Scientist: A phenylalanine on one helix of our target, a PIN domain protein from Methanobrevibacter, sits ringed by side chains of the starting nanobody.

The target is: MMNKIFIDTSFIIPIFKKNDKSRLIIEKNKDILFENECYISNGVLNEVITVVMMKTKNIKLTEKAYYFLNDNFNIINEFEIEKYNDRVFTLFKKYNEKNYKASFIDCSSIIIVNNLDLDYVVSLDKFFNKFKEIELLKLE

The starting binder is: EVQLVESGGGLVQPGRSLTLSCAASGFTVSRYKNGWYRQAPGKQRELVAAIMEVLIKYADSVKGRFTISRDNAKNSIYLQMNSLRPEDTALYYCAALEKKHNIEYWGQGTQVTVSS

In silico complex, binder last:
Amino acid sequence: MMNKIFIDTSFIIPIFKKNDKSRLIIEKNKDILFENECYISNGVLNEVITVVMMKTKNIKLTEKAYYFLNDNFNIINEFEIEKYNDRVFTLFKKYNEKNYKASFIDCSSIIIVNNLDLDYVVSLDKFFNKFKEIELLKLE
Amino acid sequence: EVQLVESGGGLVQPGRSLTLSCAASGFTVSRYKNGWYRQAPGKQRELVAAIMEVLIKYADSVKGRFTISRDNAKNSIYLQMNSLRPEDTALYYCAALEKKHNIEYWGQGTQVTVSS
């Protein structure tokens, strides 16, 4: 059965940074990217490219990351969501007032997943467990 | 103009090895999810191995025996098949898939027969 899954930055960066401490978790769970319809936002794309270049200082590896995402993922235009920035910031404010230390991009991902009725979020960040409307895919 | 051409199939005895090759023309193979699929008579086509940039997936039935690889300079995809079994007998297809634009390119297939 093919699901629609939103892939968070935390799951993608270790694919391209081989000495990342999360590499083992990625290797055990990488098949989900072959088995499902994969979605990212422009925000995730931006963050992945920026972080891969910053951490590896390797433009050829960063180019591989760009084409990996651009060619194999459905890239959502989150700015088509009505009042997107306000909705994301409202959520960001709510969770940070509760000391959840949510990033803006994490809150962005939640708004997107809800608006498009995506099935799962795939992330190494347990913040996503705090939303009952979002199902975090269980990783091995 | 866009082509995937498989080669390397044949008749082999159980326990032997074969290497399948898939030459791509008209497009850059590394920009796609590439895979080997197989179809035995009377059965549905099944995934054997897939490669998406640095990530590789194998069917459980071939793990440890088969290895997919890609040579970007030759624009080609390979399947090394070791310890072949009669149940590996099938028509093997090379594919290049791009989900963003719903693109699927398939080769004509190459027959692998494992028999005494």
């Amino acid at each position: 059965m093919m699901n629609k899954i939103f892939i968070d930055t935390s799951f993608i960066i270790p694919i391209f940074k081989k000495n990342d401490k999360s590499r083992l978790i990625i290797e055990k769970n990488k098949d989900i990217l072959f088995e499902n319809e994969c979605y990212i936002s422009n925000g995730v794309l931006n963050e992945v490219i920026t972080v891969v270049m910053m951490k590896t200082k390797n433009i050829k590896l960063t180019e591989k990351a760009y084409y990996f995402l651009n060619d194999n993922f459905n890239i959502i235009n989150e700015f088509e969501i009505e009042k997107y920035n306000d909705r994301v910031f409202t959520l960001f404010k709510k969770y940070n007032e509760k000391n959840y230390k949510a990033s803006f991009i994490d809150c962005s991902s939640i708004i997107i997943v809800n608006n498009l009725d995506l099935d799962y979020v795939v992330s190494l960040d347990k913040f996503f467990n705090k939303f009952k409307e979002i199902e975090l895919l269980k990783l091995e | 103009e866009v082509q995937l051409v498989e080669s390397g199939g044949g008749l082999v005895q159980p326990g032997r090895s074969l290497t399948l090759s898939c030459a791509a023309s008209g497009f850059t193979v590394s920009r796609y999810k590439n895979g080997w699929y197989r179809q035995a008579p009377g059965k549905q086509r099944e995934l054997v191995a897939a490669i998406m940039e640095v990530l590789i997936k194998y069917a459980d039935s071939v793990k440890g025996r088969f290895t997919i690889s890609r040579d970007n300079a030759k624009n080609s995809i390979y399947l090394q098949m070791n310890s072949l079994r009669p149940e590996d007998t099938a028509l093997y297809y090379c594919a290049a898939l791009e989900k963003k634009h719903n693109i699927e390119y398939w080769g004509q297939g190459t027959q692998v027969t494992v028999s005494s």

How is each edit judged?

Colleague: Against the running best. Structures and outcomes alike come from computation, with nothing measured at the bench. Numbering runs sequentially along each chain rather than following an antibody scheme.

Scientist: Does Glu53Asp, in the binder's CDR2 loop, weaken binding?

Colleague: Yes, it is predicted to. Glutamate lies against target Phe16, Lys64 and Phe68, while aspartate reaches only Phe68. Binder Val54 picks up target Phe16, but binder Arg31 loses target Tyr67. The charge is unchanged, so shorter reach may be the cost.

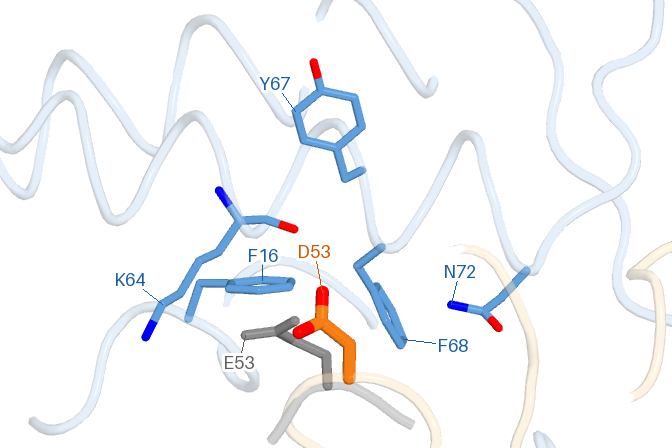
Glu53Asp, old side chain gray and new orange, with target residues including Phe16, Lys64 and Phe68 in blue. Throughout, dashed lines are the polar contacts of just the one model drawn; a bond that most other predictions lack is treated as absent in the text.

Scientist: What does Arg31Asn/Glu53Met do to binding?

Colleague: It greatly weakens predicted binding, leaving no reliable bound arrangement. The pair removes CDR1's salt bridge to target Asp71 and replaces the glutamate beside target Lys64. Either edit could be responsible.

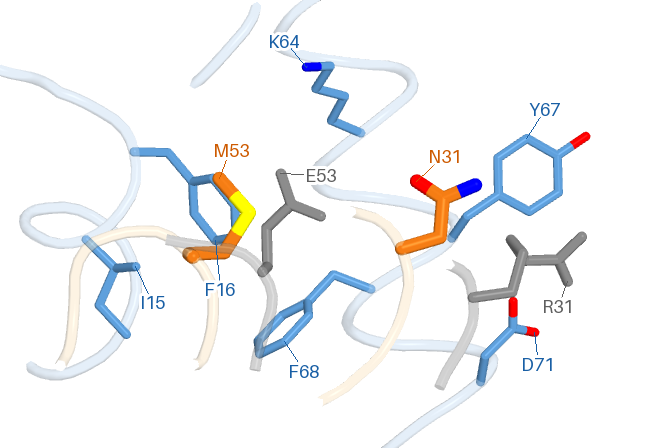
Arg31Asn/Glu53Met, with target Phe16, Lys64, Tyr67, Phe68 and Asp71.

Scientist: Would Lys100Pro, in CDR3, be worth keeping?

Colleague: Not especially; modelled binding barely changes. Lysine's hydrogen bond to target Asn70 goes, and proline only grazes target Asn72, Phe73 and Asn74. Binder Lys99 settles against Asn72, perhaps compensating.

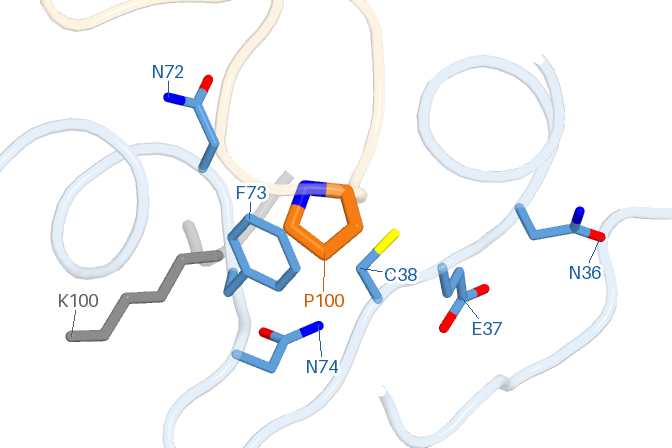
Lys100Pro, with the old binder overlaid on the new pose near target Asn72, Phe73 and Asn74.

Scientist: Does Glu98His, also in CDR3, weaken binding?

Colleague: No, it strengthens predicted binding and gives a new running best. Glutamate hardly meets target Asp71, whereas histidine rests against it and forms a hydrogen bond. Binder Arg31 now packs there too. Removing a negative charge beside the aspartate plausibly helps.

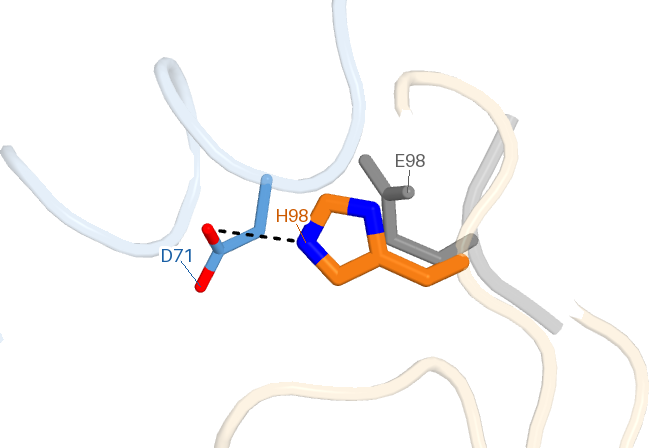
Glu98His, with target Asp71.

Scientist: What happens with Arg31Leu/Ala50Ile?

Colleague: Computed binding falls sharply, and the binder cannot be placed with confidence. Leucine cannot reproduce arginine's salt bridge to target Asp71, and isoleucine adds bulk where CDR2's alanine meets target Phe34, that ringed phenylalanine. This round cannot separate the two effects.

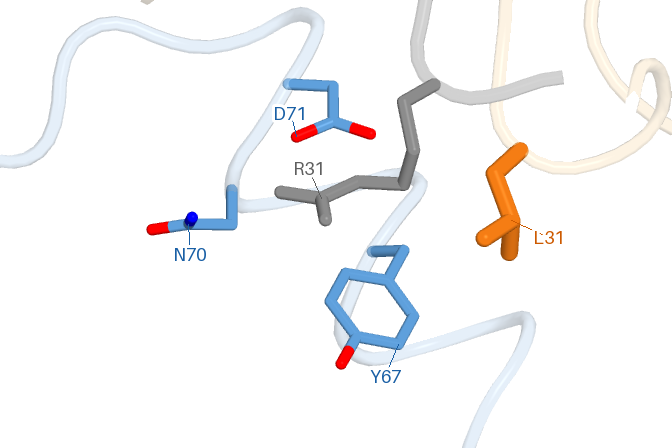
Arg31Leu, with target Tyr67, Asn70 and Asp71.

Scientist: Would Ala50Asn/Met52Tyr be worth adopting?

Colleague: No, expected binding declines steeply, with no dependable pose. Beforehand, both residues touch target Phe34, and methionine also reaches target Phe68 and Asn72. A polar amide and a rigid ring may fit this largely hydrophobic patch poorly, though neither is tested alone.

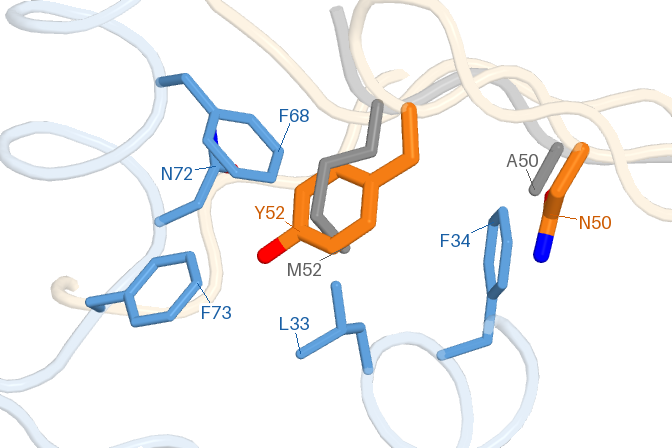
Ala50Asn/Met52Tyr, with target Leu33, Phe34, Phe68 and Asn72.

Scientist: Does Glu53Asn weaken binding?

Colleague: No, predicted binding improves, and the edit joins Glu98His in the running best. Asparagine gives up glutamate's packing against target Phe16 and Lys64, keeps Phe68, and hydrogen-bonds to the Lys64 backbone. Its amide can donate a hydrogen bond, which may explain why it helps where the similarly sized aspartate does not.

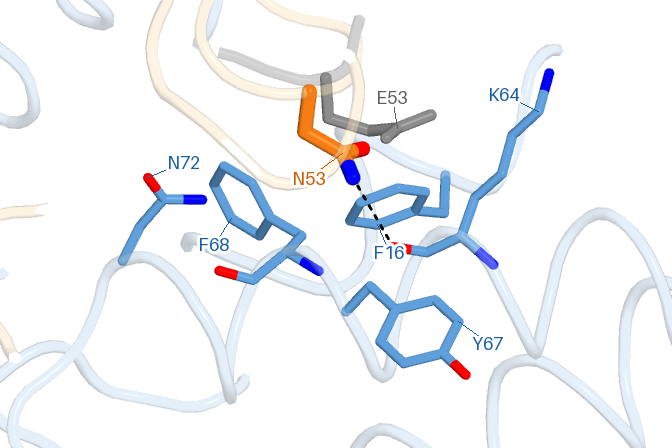
Glu53Asn, with target Phe16, Lys64 and Phe68.

Scientist: What does Ile51Glu, in CDR2, do?

Colleague: It weakens modelled binding. Either side chain merely brushes target Phe34, and binder Lys99 gains contact with target Met2, so the contacts don't explain the decline. A new charge might unsettle the binder's own loop.

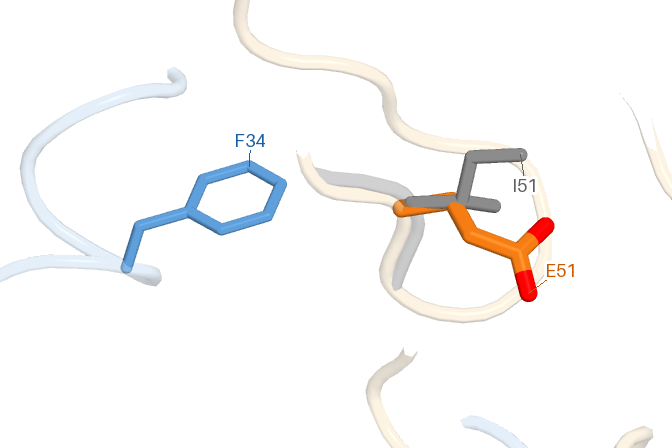
Ile51Glu, with target Phe34.

Scientist: If Asn53Tyr were adopted, would it be worth keeping?

Colleague: No, predicted binding declines. Tyrosine spreads across target Ile15, Phe16, Lys64 and Phe68, but the backbone hydrogen bond disappears and binder Val54 loses Phe16. The broader contact apparently fails to repay those losses.

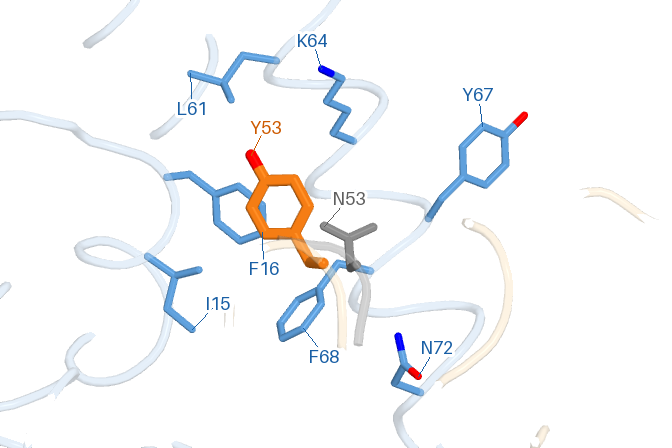
Asn53Tyr, with target Ile15, Phe16, Lys64 and Phe68.

Scientist: Does Asn53Met weaken binding?

Colleague: Yes, severely, in the prediction. Methionine lies along target Lys64, Tyr67 and Phe68, but its side chain cannot donate asparagine's hydrogen bond. Binder Val54 again parts from target Phe16, suggesting the same costs.

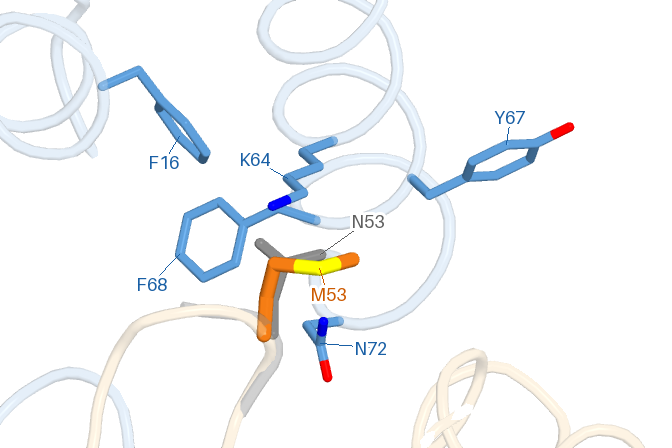
Asn53Met, with target Phe16, Lys64, Tyr67 and Phe68.

Scientist: What does Lys57Gln, in CDR2, do to binding?

Colleague: Nothing notable; computed binding holds steady, and lysine stays. Glutamine preserves the packing against target Asp31 and Phe34 while turning a salt bridge with target Glu35 into a hydrogen bond. A neutral polar partner seems sufficient here.

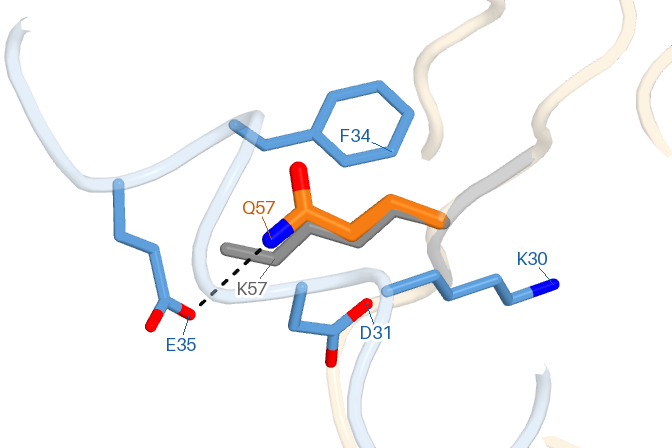
Lys57Gln, with target Asp31, Phe34 and Glu35.

Scientist: Would Ala50Arg/Lys99Arg be worth keeping?

Colleague: No, predicted binding drops a long way. Binder position 50 still touches target Phe34, CDR3's new arginine firms up a marginal contact with target Met2, and binder Lys57 gains a salt bridge to target Asp31. Those contacts don't account for the drop. A bulky charge beside Phe34 is a suspect, but the edits come together.

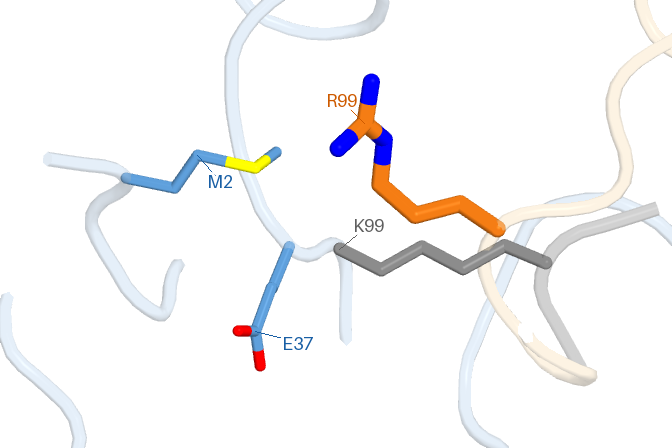
Lys99Arg, with target Met2 and Glu37.

Scientist: Does Thr28Ala, in CDR1, weaken binding?

Colleague: No, modelled binding looks unaffected, probably because neither residue makes lasting contact with the target. Threonine stays.

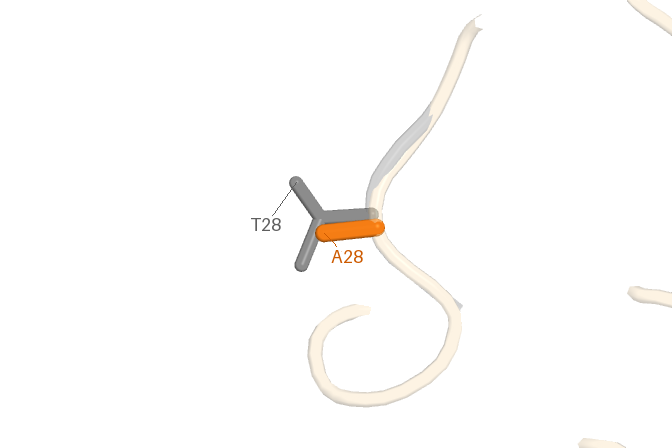
Thr28Ala, with no target residue close enough to draw.

Scientist: What does Asn53Phe do?

Colleague: It greatly weakens predicted binding. The ring meets target Ile15, Phe16, Lys64 and Phe68 but forfeits the backbone hydrogen bond. Binder Val54 loses target Phe16, and binder Leu55 loses target Lys30, suggesting that the bulk displaces its neighbours.

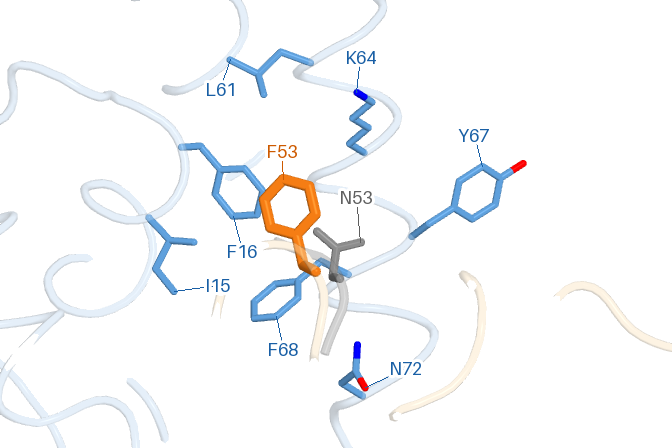
Asn53Phe, with target Ile15, Phe16, Lys64 and Phe68.

Scientist: Would His98Gln/Lys100Pro be worth adopting?

Colleague: Yes, expected binding improves, and both enter the running best. Glutamine keeps histidine's packing against target Asp71. Proline trades lysine's hydrogen bonds to the backbone of target Asn70 and Phe73 for packing against Asn72, Phe73 and Asn74, while binder His101 now bonds to the Asn70 backbone. Proline may stiffen CDR3 usefully, but alone it is neutral in the starting binder, so neither edit earns sole credit.

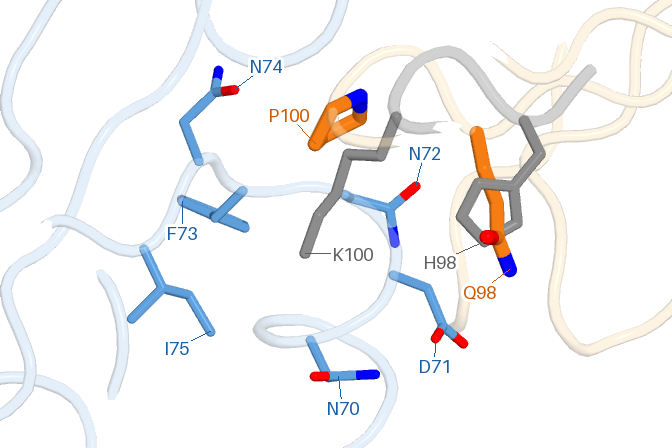
His98Gln/Lys100Pro, with target Asn70, Asp71, Asn72, Phe73 and Asn74.

Scientist: Does Leu97Ile weaken binding?

Colleague: No, predicted binding stays about level, and leucine remains. These similar hydrophobic residues occupy a CDR3 position where neither consistently touches the target.

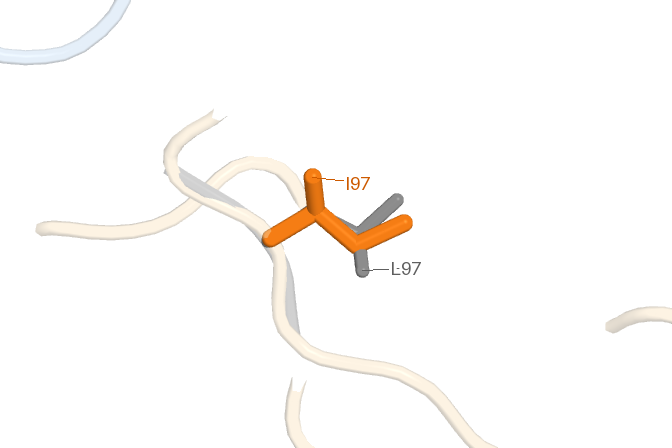
Leu97Ile, with no target residue near enough to show.

Scientist: What does Val54Trp, in CDR2, do to binding?

Colleague: It weakens computed binding. Valine rests on target Phe16; tryptophan instead meets target Ile15 and Arg23 and hydrogen-bonds to the Ile15 backbone. Binder Lys57 gains a salt bridge to target Asp31, and binder His101 reaches target Asp71. However, binder Asn53 loses its bond to target Lys64, and binder Leu55 leaves Ile15, which may outweigh the gains.

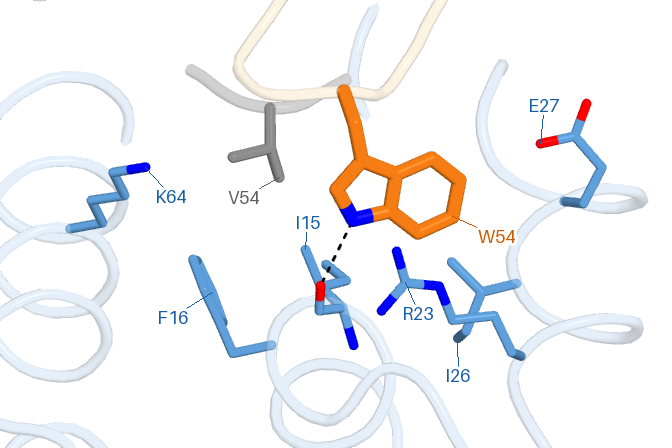
Val54Trp, with target Ile15, Phe16, Arg23 and Lys64.

Scientist: Which design ranks highest overall?

Colleague: The one carrying Glu53Asn/Glu98Gln/Lys100Pro relative to the start. It is predicted to bind far better than the starting binder, with a confidently modelled interface.

Its sequence is: EVQLVESGGGLVQPGRSLTLSCAASGFTVSRYKNGWYRQAPGKQRELVAAIMNVLIKYADSVKGRFTISRDNAKNSIYLQMNSLRPEDTALYYCAALQKPHNIEYWGQGTQVTVSS

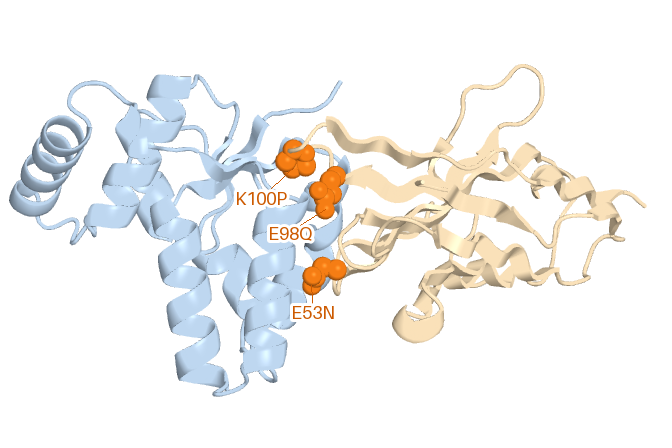
The final complex, target pale blue and binder pale orange, with side chains that differ from the start as orange spheres.

Scientist: So what does this target want from a binder?

Colleague: The predictions favor a CDR2 that covers the target's aromatic patch without crowding it. Binder Ala50, Met52 and Leu55 gather around target Phe34, the latter two also reach target Phe68, and a compact Val54 meets target Phe16. At binder position 53 they favor asparagine, a small donor to the target's Lys64 backbone, over acids, methionine or aromatic rings. Position 57 accepts lysine or glutamine opposite target Glu35.

Around target Asp71, the favored design has binder Arg31 for the salt bridge and an uncharged polar residue at 98, with glutamine there accompanied by Pro100 against target Asn72 to Asn74.

The predictions argue against glutamate at binder position 51 and tryptophan at 54. They also suggest caution in replacing Arg31, Ala50 or Met52, although that evidence comes only from paired edits. On this surface, a larger side chain that touches more of the target can still rank lower, apparently when it costs its neighbours their contacts.